The starting design is a nanobody that rests its binding loops, CDR1 to CDR3, against the FKBP-type PPIase domain of FK506-binding protein 2 from Candida glabrata. All structures and binding effects here are computed, and experiments might show something different.

Target: GDMVSVHYTGSLAENGKVFDSSLRRNEPIQFKLGAGQVIAGWEQGITGMCLGEKRTLHIPPELAYGSRGAGGVIPPNAVLDFDVELVDIA

Starting nanobody: QWQLVESGGGLVQAGGSLRLSCTASGFTVRTYIMGWYRQTAGNEREWVAFISTNGFTRYADSVKGRFTISRDNAKNTVYLQMNSLKPEDTAVYYCATIHPVRRNSESWGQGTPVTVSS

This is the structural model for those sequences.
Amino acid sequence: GDMVSVHYTGSLAENGKVFDSSLRRNEPIQFKLGAGQVIAGWEQGITGMCLGEKRTLHIPPELAYGSRGAGGVIPPNAVLDFDVELVDIA
Amino acid sequence: QWQLVESGGGLVQAGGSLRLSCTASGFTVRTYIMGWYRQTAGNEREWVAFISTNGFTRYADSVKGRFTISRDNAKNTVYLQMNSLKPEDTAVYYCATIHPVRRNSESWGQGTPVTVSS
């Protein structure tokens, strides 16, 4: 239920290509953990992180965008890798 | 306070060209993934193209080679150059931010209709 702020860099596991990074805009993503505001792999992977902790998340498509993908950015059935850092808990 | 305004749509003969514009306010297009979608009556919105934060572009197969997405950071504007238009390209075209982590958080414009006559 906490509001968290997370910096991330996301890449396609298949080829390592970075599709997005909050660091390029110096603006962490803020969301309410457990509220369905982000993909399920993030909900599972960020739960239990300590403030300042960094993790690498390896997210199968069933916990991300599945067979549909996301706006061409995430292809169907993509496995996603995220480097994440929990930078604030409110 | 984030706004996207599409313009440049209209009626054009098959084989013609149009350039759509999407001007943003409240945020900087350079730092977000920006995309174009289109929608015909009774159908879901279909992804057309995106441009990433580092300038990488991708296109749906149905438009590849005919459409070009680009960005003018000084004008805070994203463009879709549509060449060799076909009647099948008739749709309302929408600009959006694409967020690869957030669910249901896309910002959308009101759309700009394009009609391609034979």
């Amino acid at each position: 239920g906490d509001m968290v702020s997370v910096h991330y860099t996301g890449s396609l596991a298949e080829n390592g290509k970075v599709f997005d990074s909050s660091l390029r805009r110096n603006e962490p993503i803020q969301f309410k953990l457990g509220a369905g505001q982000v993909i399920a792999g993030w909900e599972q992977g960020i739960t239990g992180m300590c403030l300042g902790e960094k993790r690498t998340l390896h997210i199968p498509p069933e916990l991300a965008y599945g067979s549909r993908g996301a706006g061409g950015v995430i292809p169907p059935n993509a496995v996603l890798d995220f480097d994440v850092e929990l930078v604030d808990i409110a | 306070q984030w706004q996207l305004v599409e313009s440049g749509g209209g009626l054009v003969q098959a084989g013609g060209s149009l350039r759509l514009s999407c001007t943003a306010s409240g945020f900087t297009v350079r730092t977000y993934i920006m995309g174009w979608y289109r929608q015909t009556a009774g159908n879901e919105r279909e992804w057309v193209a995106f441009i990433s934060t580092n300038g990488f572009t991708r296109y749906a197969d149905s438009v590849k080679g005919r459409f070009t997405i680009s960005r003018d950071n000084a004008k805070n504007t994203v463009y879709l150059q549509m060449n060799s238009l076909k009647p099948e390209d008739t749709a309302v075209y929408y600009c959006a931010t694409i967020h690869p982590v957030r669910r249901n958080s896309e910002s959308w414009g009101q759309g700009t209709p394009v009609t391609v006559s034979s």

Numbering runs sequentially along each chain, without an antibody scheme. In CDR3, Val101 nestles among the target's Tyr8, Ile29, Val38, Trp42 and Phe82, while Arg102 and Arg103 hydrogen-bond to the target backbone. CDR1 leans on target Arg25, and CDR2's Phe50 covers target Gly72 and Val73. This is the first baseline, the best design so far, on which new mutations are made and judged.

## Design 1: positions 53, 100 and 102

Together, p.Thr53Tyr, p.Pro100Lys and p.Arg102Ser are predicted to weaken binding greatly. In the baseline, Thr53 grazes target Arg24, Pro100 lies against target Phe19, Asp20 and Ile74, and Arg102 hydrogen-bonds to the backbone of target Gln30. Lysine may suit that partly greasy patch poorly, but the mutant cannot be placed reliably.

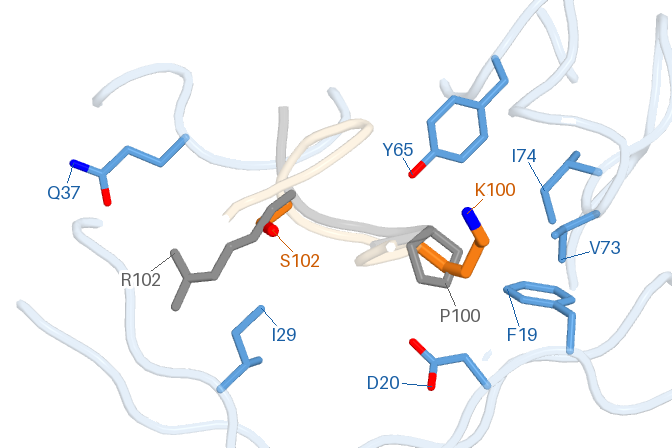
p.Pro100Lys and p.Arg102Ser, with old side chains in gray, new ones in orange, and target residues including Phe19, Asp20 and Ile29 in blue. These views use one predicted model apiece and draw its polar contacts as dashes; the text counts only contacts that most of the models share.

## Design 2: positions 31, 32 and 100

With p.Thr31Trp, p.Tyr32His and p.Pro100Met, predicted binding is weaker. Thr31 and Tyr32 originally touch target Arg25, and Tyr32 hydrogen-bonds to target Glu27. Methionine also removes proline's constraint on CDR3, but the new arrangement is too uncertain to identify a cause.

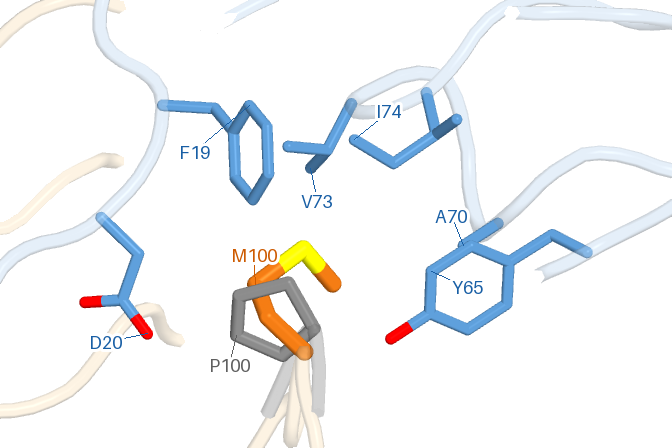
p.Pro100Met beside target Phe19, Asp20 and Ile74.

## Design 3: positions 32 and 52

The pair p.Tyr32Arg and p.Ser52Leu is predicted to strengthen binding, and both enter the baseline. Serine has no consistent partner, whereas Leu52 reaches target Val73. Arg32 gives up tyrosine's contacts with target Arg25 and Glu27. New hydrophobic packing plausibly outweighs that loss, though neither mutation is tested alone.

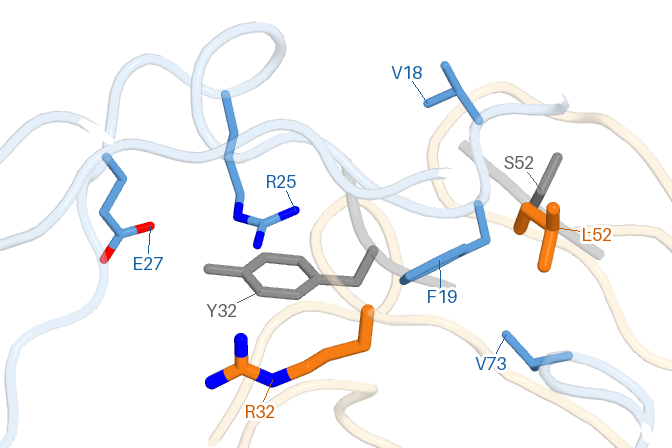
p.Tyr32Arg and p.Ser52Leu with target Arg25, Glu27 and Val73.

## Design 4: positions 100 and 102

After p.Pro100Val and p.Arg102Leu, the modelled interface deteriorates. Val100 stays on target Phe19 and trades target Asp20 for Val73 and Ile74. Leu102 still touches target Ile29, but its hydrocarbon side chain cannot replace arginine's hydrogen bond to target Gln30, a possible cost.

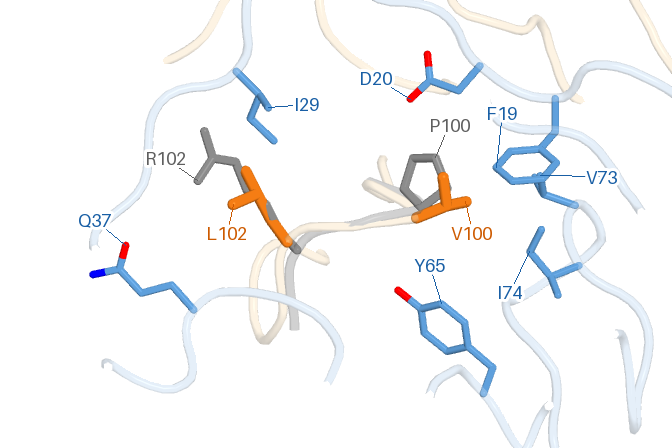
p.Pro100Val and p.Arg102Leu near target Phe19, Ile29 and Ile74.

## Design 5: positions 31 and 100

Combining p.Thr31Gly with p.Pro100Val is predicted to destabilize the complex. Gly31 makes a backbone hydrogen bond to target Arg25 in place of threonine's packing. Val100 meets target Phe19 and Ile74, while Arg103 slips off target Ile39. Lost packing or a floppier CDR1 could be responsible.

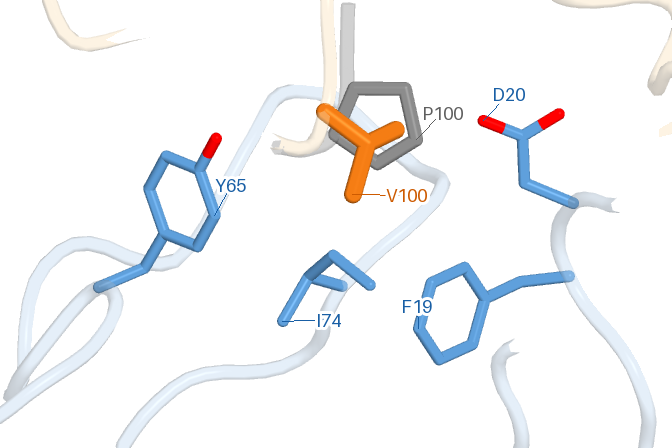
p.Pro100Val among target Phe19, Asp20, Tyr65 and Ile74.

## Design 6: positions 54, 102 and 103

Carrying p.Asn54Gln, p.Arg102Thr and p.Arg103Leu, the nanobody is less likely to bind, by the model. Gln54 adds contact with target Val18, and Leu103 preserves arginine's contacts along target Gln37 to Ile39. Suspicion falls on the short Thr102, which only brushes target Ile29 and loses the bond to target Gln30.

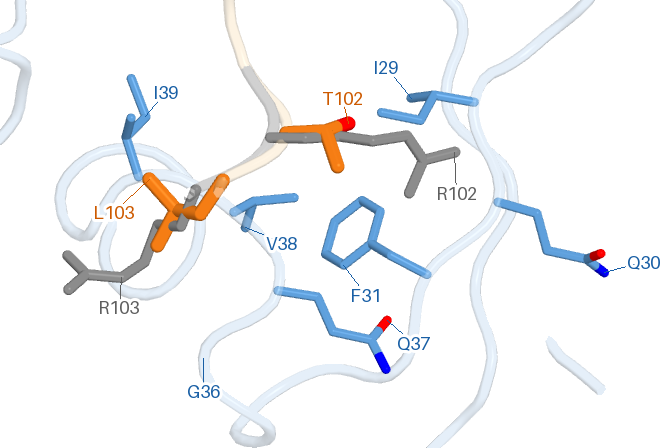
p.Arg103Leu and p.Arg102Thr facing target Ile29, Gln30 and Gln37.

## Design 7: positions 50, 101 and 103

The mutations p.Phe50Leu, p.Val101Leu and p.Arg103Val leave predicted binding essentially unchanged, so the baseline stays. Leu50 lets go of target Gly71, whose backbone now bonds to framework Tyr37. Leu101 still fills the aromatic pocket, and Val103 keeps the backbone bond to target Gln37. Preserving these anchors may explain the tolerance.

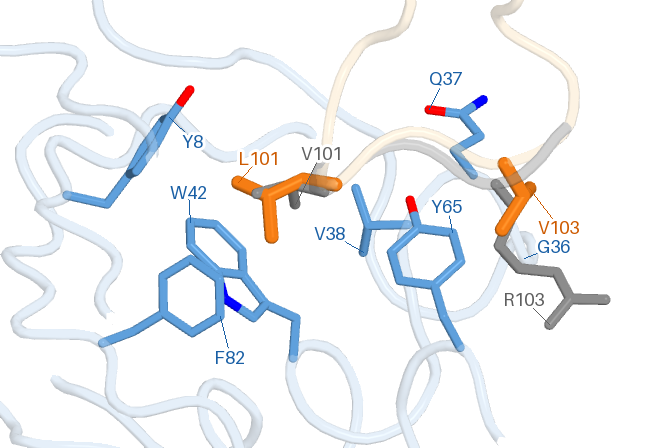
p.Val101Leu and p.Arg103Val with target Tyr8, Gln37, Trp42 and Phe82.

## Design 8: positions 99, 102 and 103

Predicted binding is far weaker with p.His99Asn, p.Arg102Asn and p.Arg103Ala. In the baseline, His99 rests on target Tyr8, and the arginines cover target Ile29 and Gln37 to Ile39. Shortening all three probably strips support from CDR3, although no dependable structure emerges to confirm it.

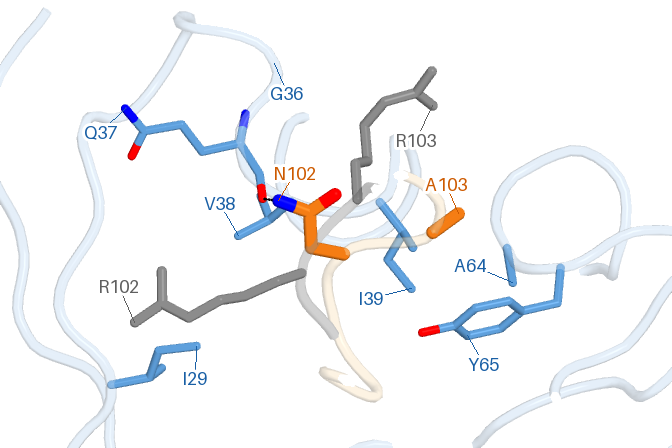
p.Arg103Ala and p.Arg102Asn near target Ile29, Gln37 and Ile39.

## Design 9: positions 52 and 103

Introducing p.Leu52Tyr and p.Arg103Gly is predicted to weaken binding. Tyr52 adds contact with target Phe19 and a hydrogen bond to the backbone of target Val73. Gly103, however, loses its hold on target Gln37 to Ile39, including the backbone bond. A side chain here may help keep the backbone in position.

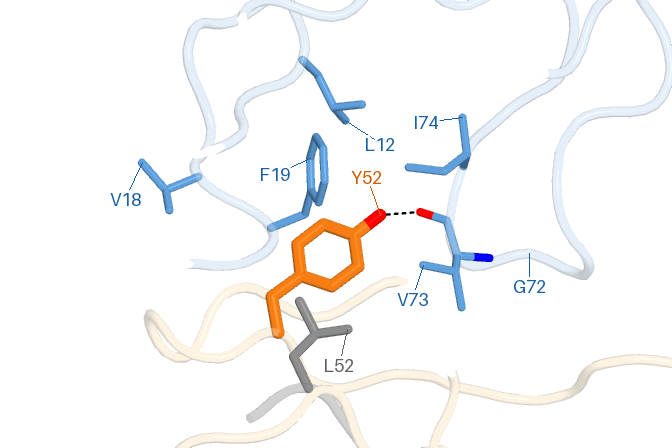
p.Leu52Tyr beside target Phe19 and Val73.

## Design 10: positions 100 and 101

The modelled interface deteriorates sharply with p.Pro100Tyr and p.Val101Leu. The original residues sit against target Phe19 and inside the aromatic pocket, respectively; where their replacements go is uncertain. Since Leu101 is tolerated in design 7, the bulky tyrosine is the likelier problem.

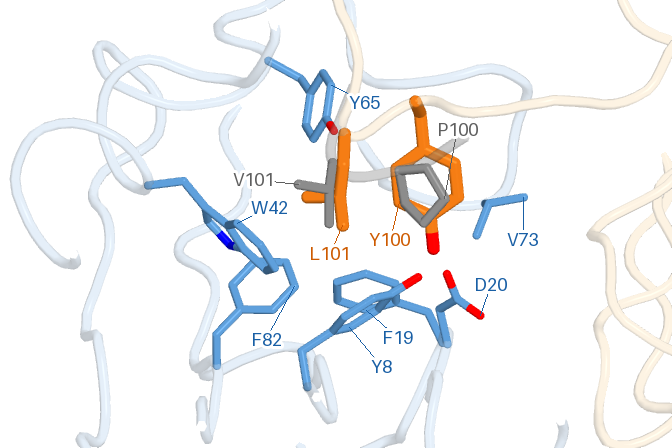
p.Val101Leu and p.Pro100Tyr with target Tyr8, Phe19 and Trp42.

## Design 11: positions 50 and 103

Together, p.Phe50Gly and p.Arg103Phe are predicted to destabilize the complex severely. Without its ring, position 50 no longer covers target Gly71 to Val73. Phe103 retains the backbone bond to target Gln37 but not arginine's packing, so the grip appears to loosen on separate target loops.

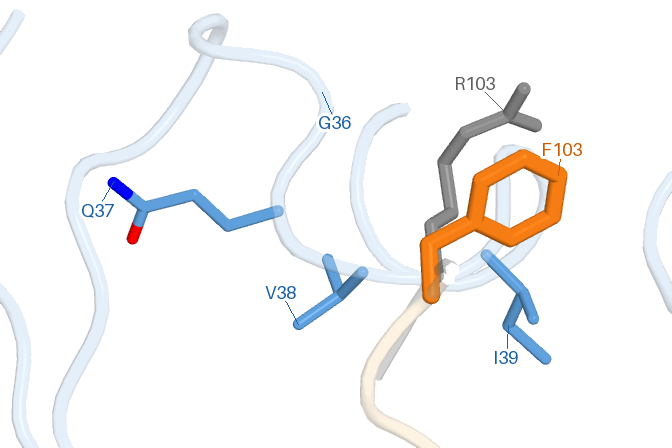
p.Arg103Phe alongside target Gly36 to Ile39.

## Design 12: positions 32, 52 and 106

With p.Arg32Tyr, p.Leu52Ser and p.Glu106Ile, predicted binding is weaker. Tyr32 recovers target Arg25 and Glu27, while Ser52 touches target Phe19 instead of Val73. Position 106 has no lasting contact either way. This largely reverses design 3 and supports the value of that pair.

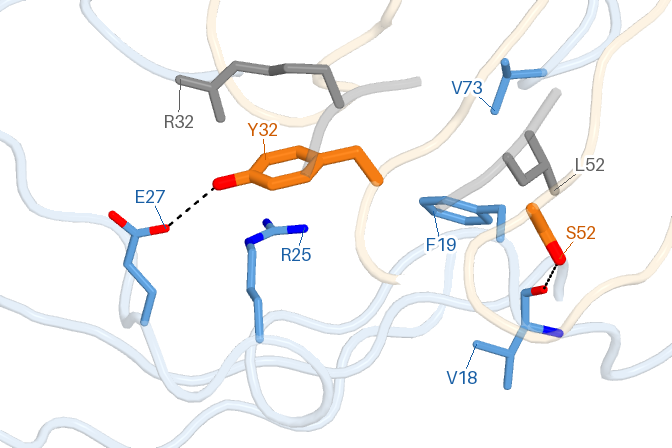
p.Arg32Tyr and p.Leu52Ser with target Phe19, Arg25, Glu27 and Val73.

## Design 13: positions 54, 58 and 100

With p.Asn54Val, p.Arg58Asn and p.Pro100Val, the modelled interface improves greatly, and all three join the baseline. Where asparagine touches only target Arg24, Val54 also reaches target Val18 and Asp20. Asn58 keeps the hydrogen bond to the backbone of target Gly72 and adds one to target Lys17, which the binder's Phe56 now touches too. Removing a positive charge may make that lysine easier to approach.

Val100 exchanges target Asp20 for the hydrophobic Ile74. Because it also appears in the unsuccessful designs 4 and 5, the gain may owe more to CDR2 or to the combination.

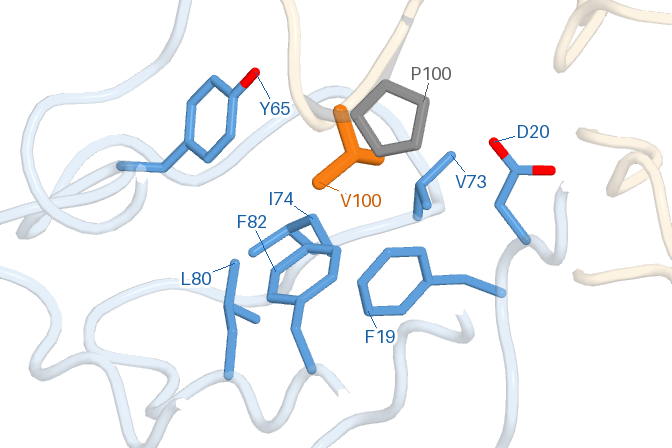
p.Pro100Val near target Phe19, Tyr65 and Ile74.

## Design 14: positions 54 and 102

The pair p.Val54Glu and p.Arg102Leu makes the nanobody less likely to bind, by the model. Glu54 forms a salt bridge with target Arg24 but leaves target Asp20, which also loses its hydrogen bond from the binder's Thr53. Leu102 again drops the bond to target Gln30. The new charge pairing apparently cannot compensate.

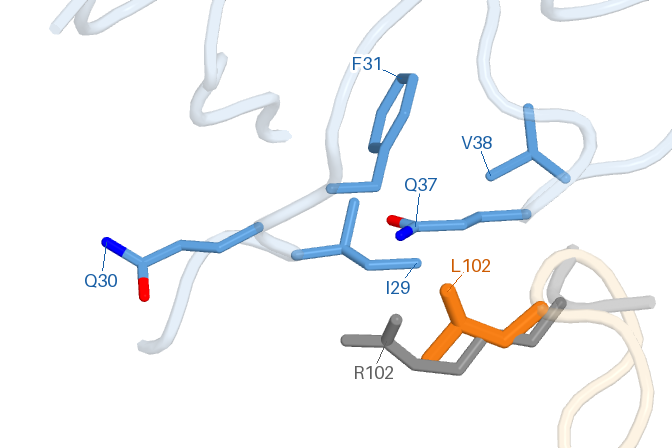
p.Arg102Leu beside target Ile29 and Gln30.

## Design 15: positions 30, 53 and 101

The set p.Arg30Tyr, p.Thr53Val and p.Val101Met is predicted to weaken binding greatly. Tyr30 merely skims target Arg24. Val53 resembles threonine in shape but lacks the hydroxyl that bonds to target Asp20. Met101 occupies the pocket without valine's backbone bond to target Ile39, perhaps because its longer side chain displaces the loop.

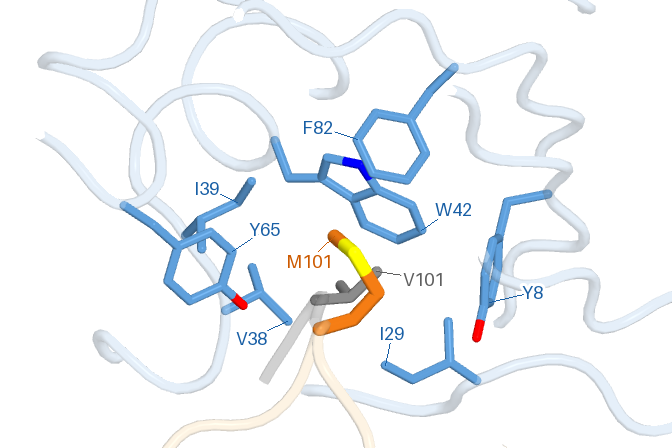
p.Val101Met among target Tyr8, Ile39, Trp42 and Phe82.

## Design 16: positions 98 and 103

Predicted binding is much weaker after p.Ile98Asn and p.Arg103Phe. Asn98 loses a faint contact with target Ala70 and Gly71. Phe103 holds target Gln37 to Ile39, but its ring cannot supply the hydrogen bond that the baseline's arginine makes to the backbone of target Gly36. Thr53 also loses its bond to target Asp20, suggesting a wider shift.

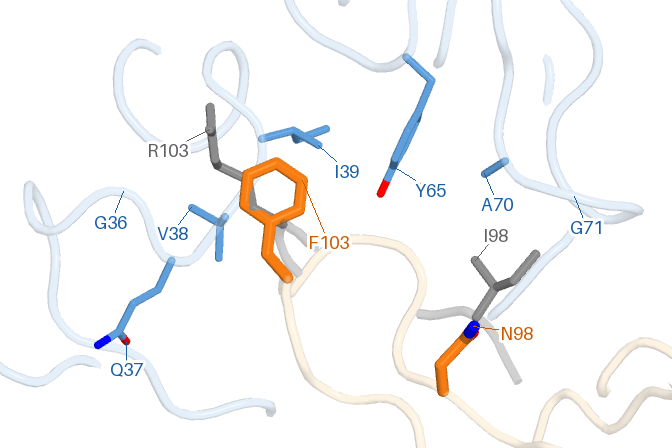
p.Arg103Phe and p.Ile98Asn with target Gly36, Gln37, Ala70 and Gly71.

## Design 17: positions 100, 102 and 106

Combining p.Val100Leu, p.Arg102His and p.Glu106Asp is predicted to destabilize the complex severely. Leucine may crowd valine's site by target Phe19 and Ile74, and histidine may fall short of target Gln30. Both ideas are conjecture, since the model settles on no trustworthy arrangement.

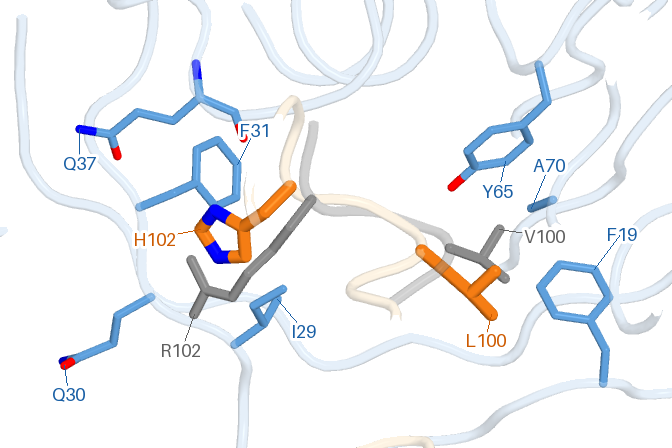
p.Val100Leu and p.Arg102His near target Phe19, Ile29 and Gln30.

## Design 18: positions 31 and 53

Under p.Thr31Asp and p.Thr53Glu, the modelled interface deteriorates sharply. Asp31 stays against target Arg25, and Glu53 forms a salt bridge with that arginine. But Glu53 also puts a negative charge beside target Asp20, where threonine offers a hydrogen bond. Repulsion may explain why Val54 and Asn58 also lose contacts.

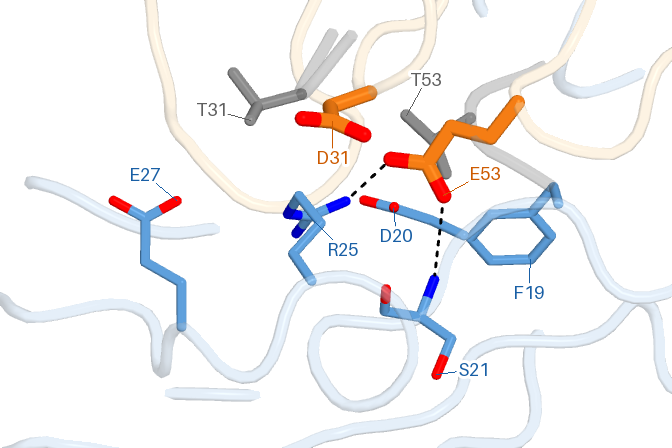
p.Thr53Glu and p.Thr31Asp facing target Asp20 and Arg25.

## Design 19: positions 50, 52 and 102

With p.Phe50Leu, p.Leu52Phe and p.Arg102Lys, the nanobody is far less likely to bind, by the model. Phe52 and Lys102 keep their predecessors' partners, and Leu50 loses only target Gly71, so local contacts explain little. Changes elsewhere may matter: Thr53 loses its bond to target Asp20, and Arg32 approaches the like-charged target Arg25.

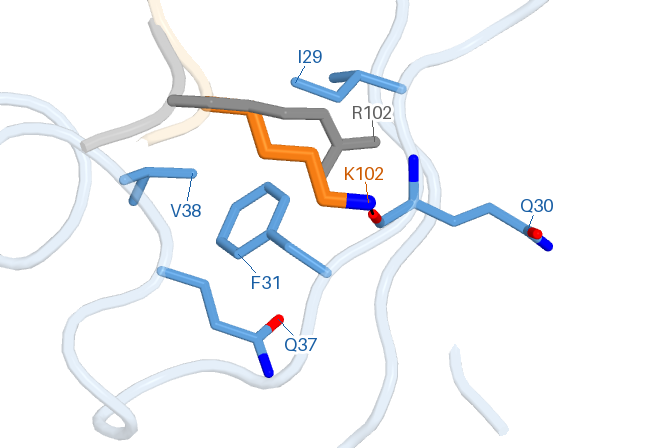
p.Arg102Lys beside target Ile29 and Gln30.

## What this target wants

Design 13 is the best overall, with far stronger predicted binding than the start and a confidently modelled interface. It carries p.Tyr32Arg, p.Ser52Leu, p.Asn54Val, p.Arg58Asn and p.Pro100Val.

Final nanobody: QWQLVESGGGLVQAGGSLRLSCTASGFTVRTRIMGWYRQTAGNEREWVAFILTVGFTNYADSVKGRFTISRDNAKNTVYLQMNSLKPEDTAVYYCATIHVVRRNSESWGQGTPVTVSS

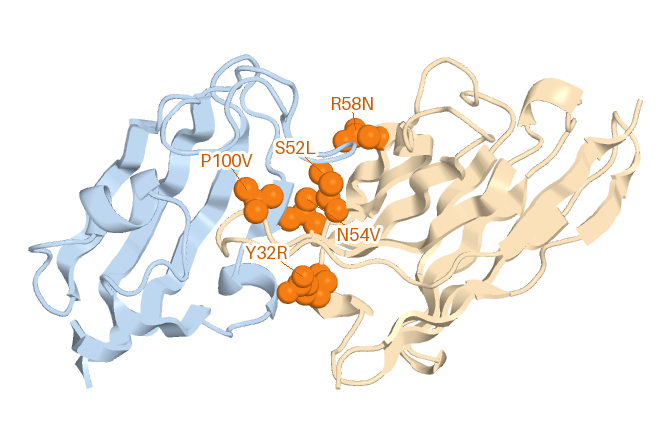
The final complex, with the target in pale blue, the nanobody in pale orange and side chains that differ from the start as orange spheres.

The predictions favor a CDR3 with compact hydrophobic residues at its center: Val101 in the pocket around target Trp42, and Val100 against target Phe19 and Ile74. Arg102 and Arg103 add both packing and hydrogen bonds to the target backbone. Every design replacing Arg102 fares worse, whereas Leu101 and Val103 are tolerated in one combination.

In CDR2, they favor hydrophobic Phe50 and Leu52 over target Val73, Val54 by target Val18, and small, neutral hydrogen-bonding partners for the target's charges: Thr53 for target Asp20 and Asn58 for target Lys17.

Because the mutations come in groups, these individual preferences remain inferences. With that caution, the predictions argue against large residues at binder position 100, methionine at 101, glycine at 50 or 103, phenylalanine at 103, and acidic residues at 53 or 54, even when they gain a salt bridge.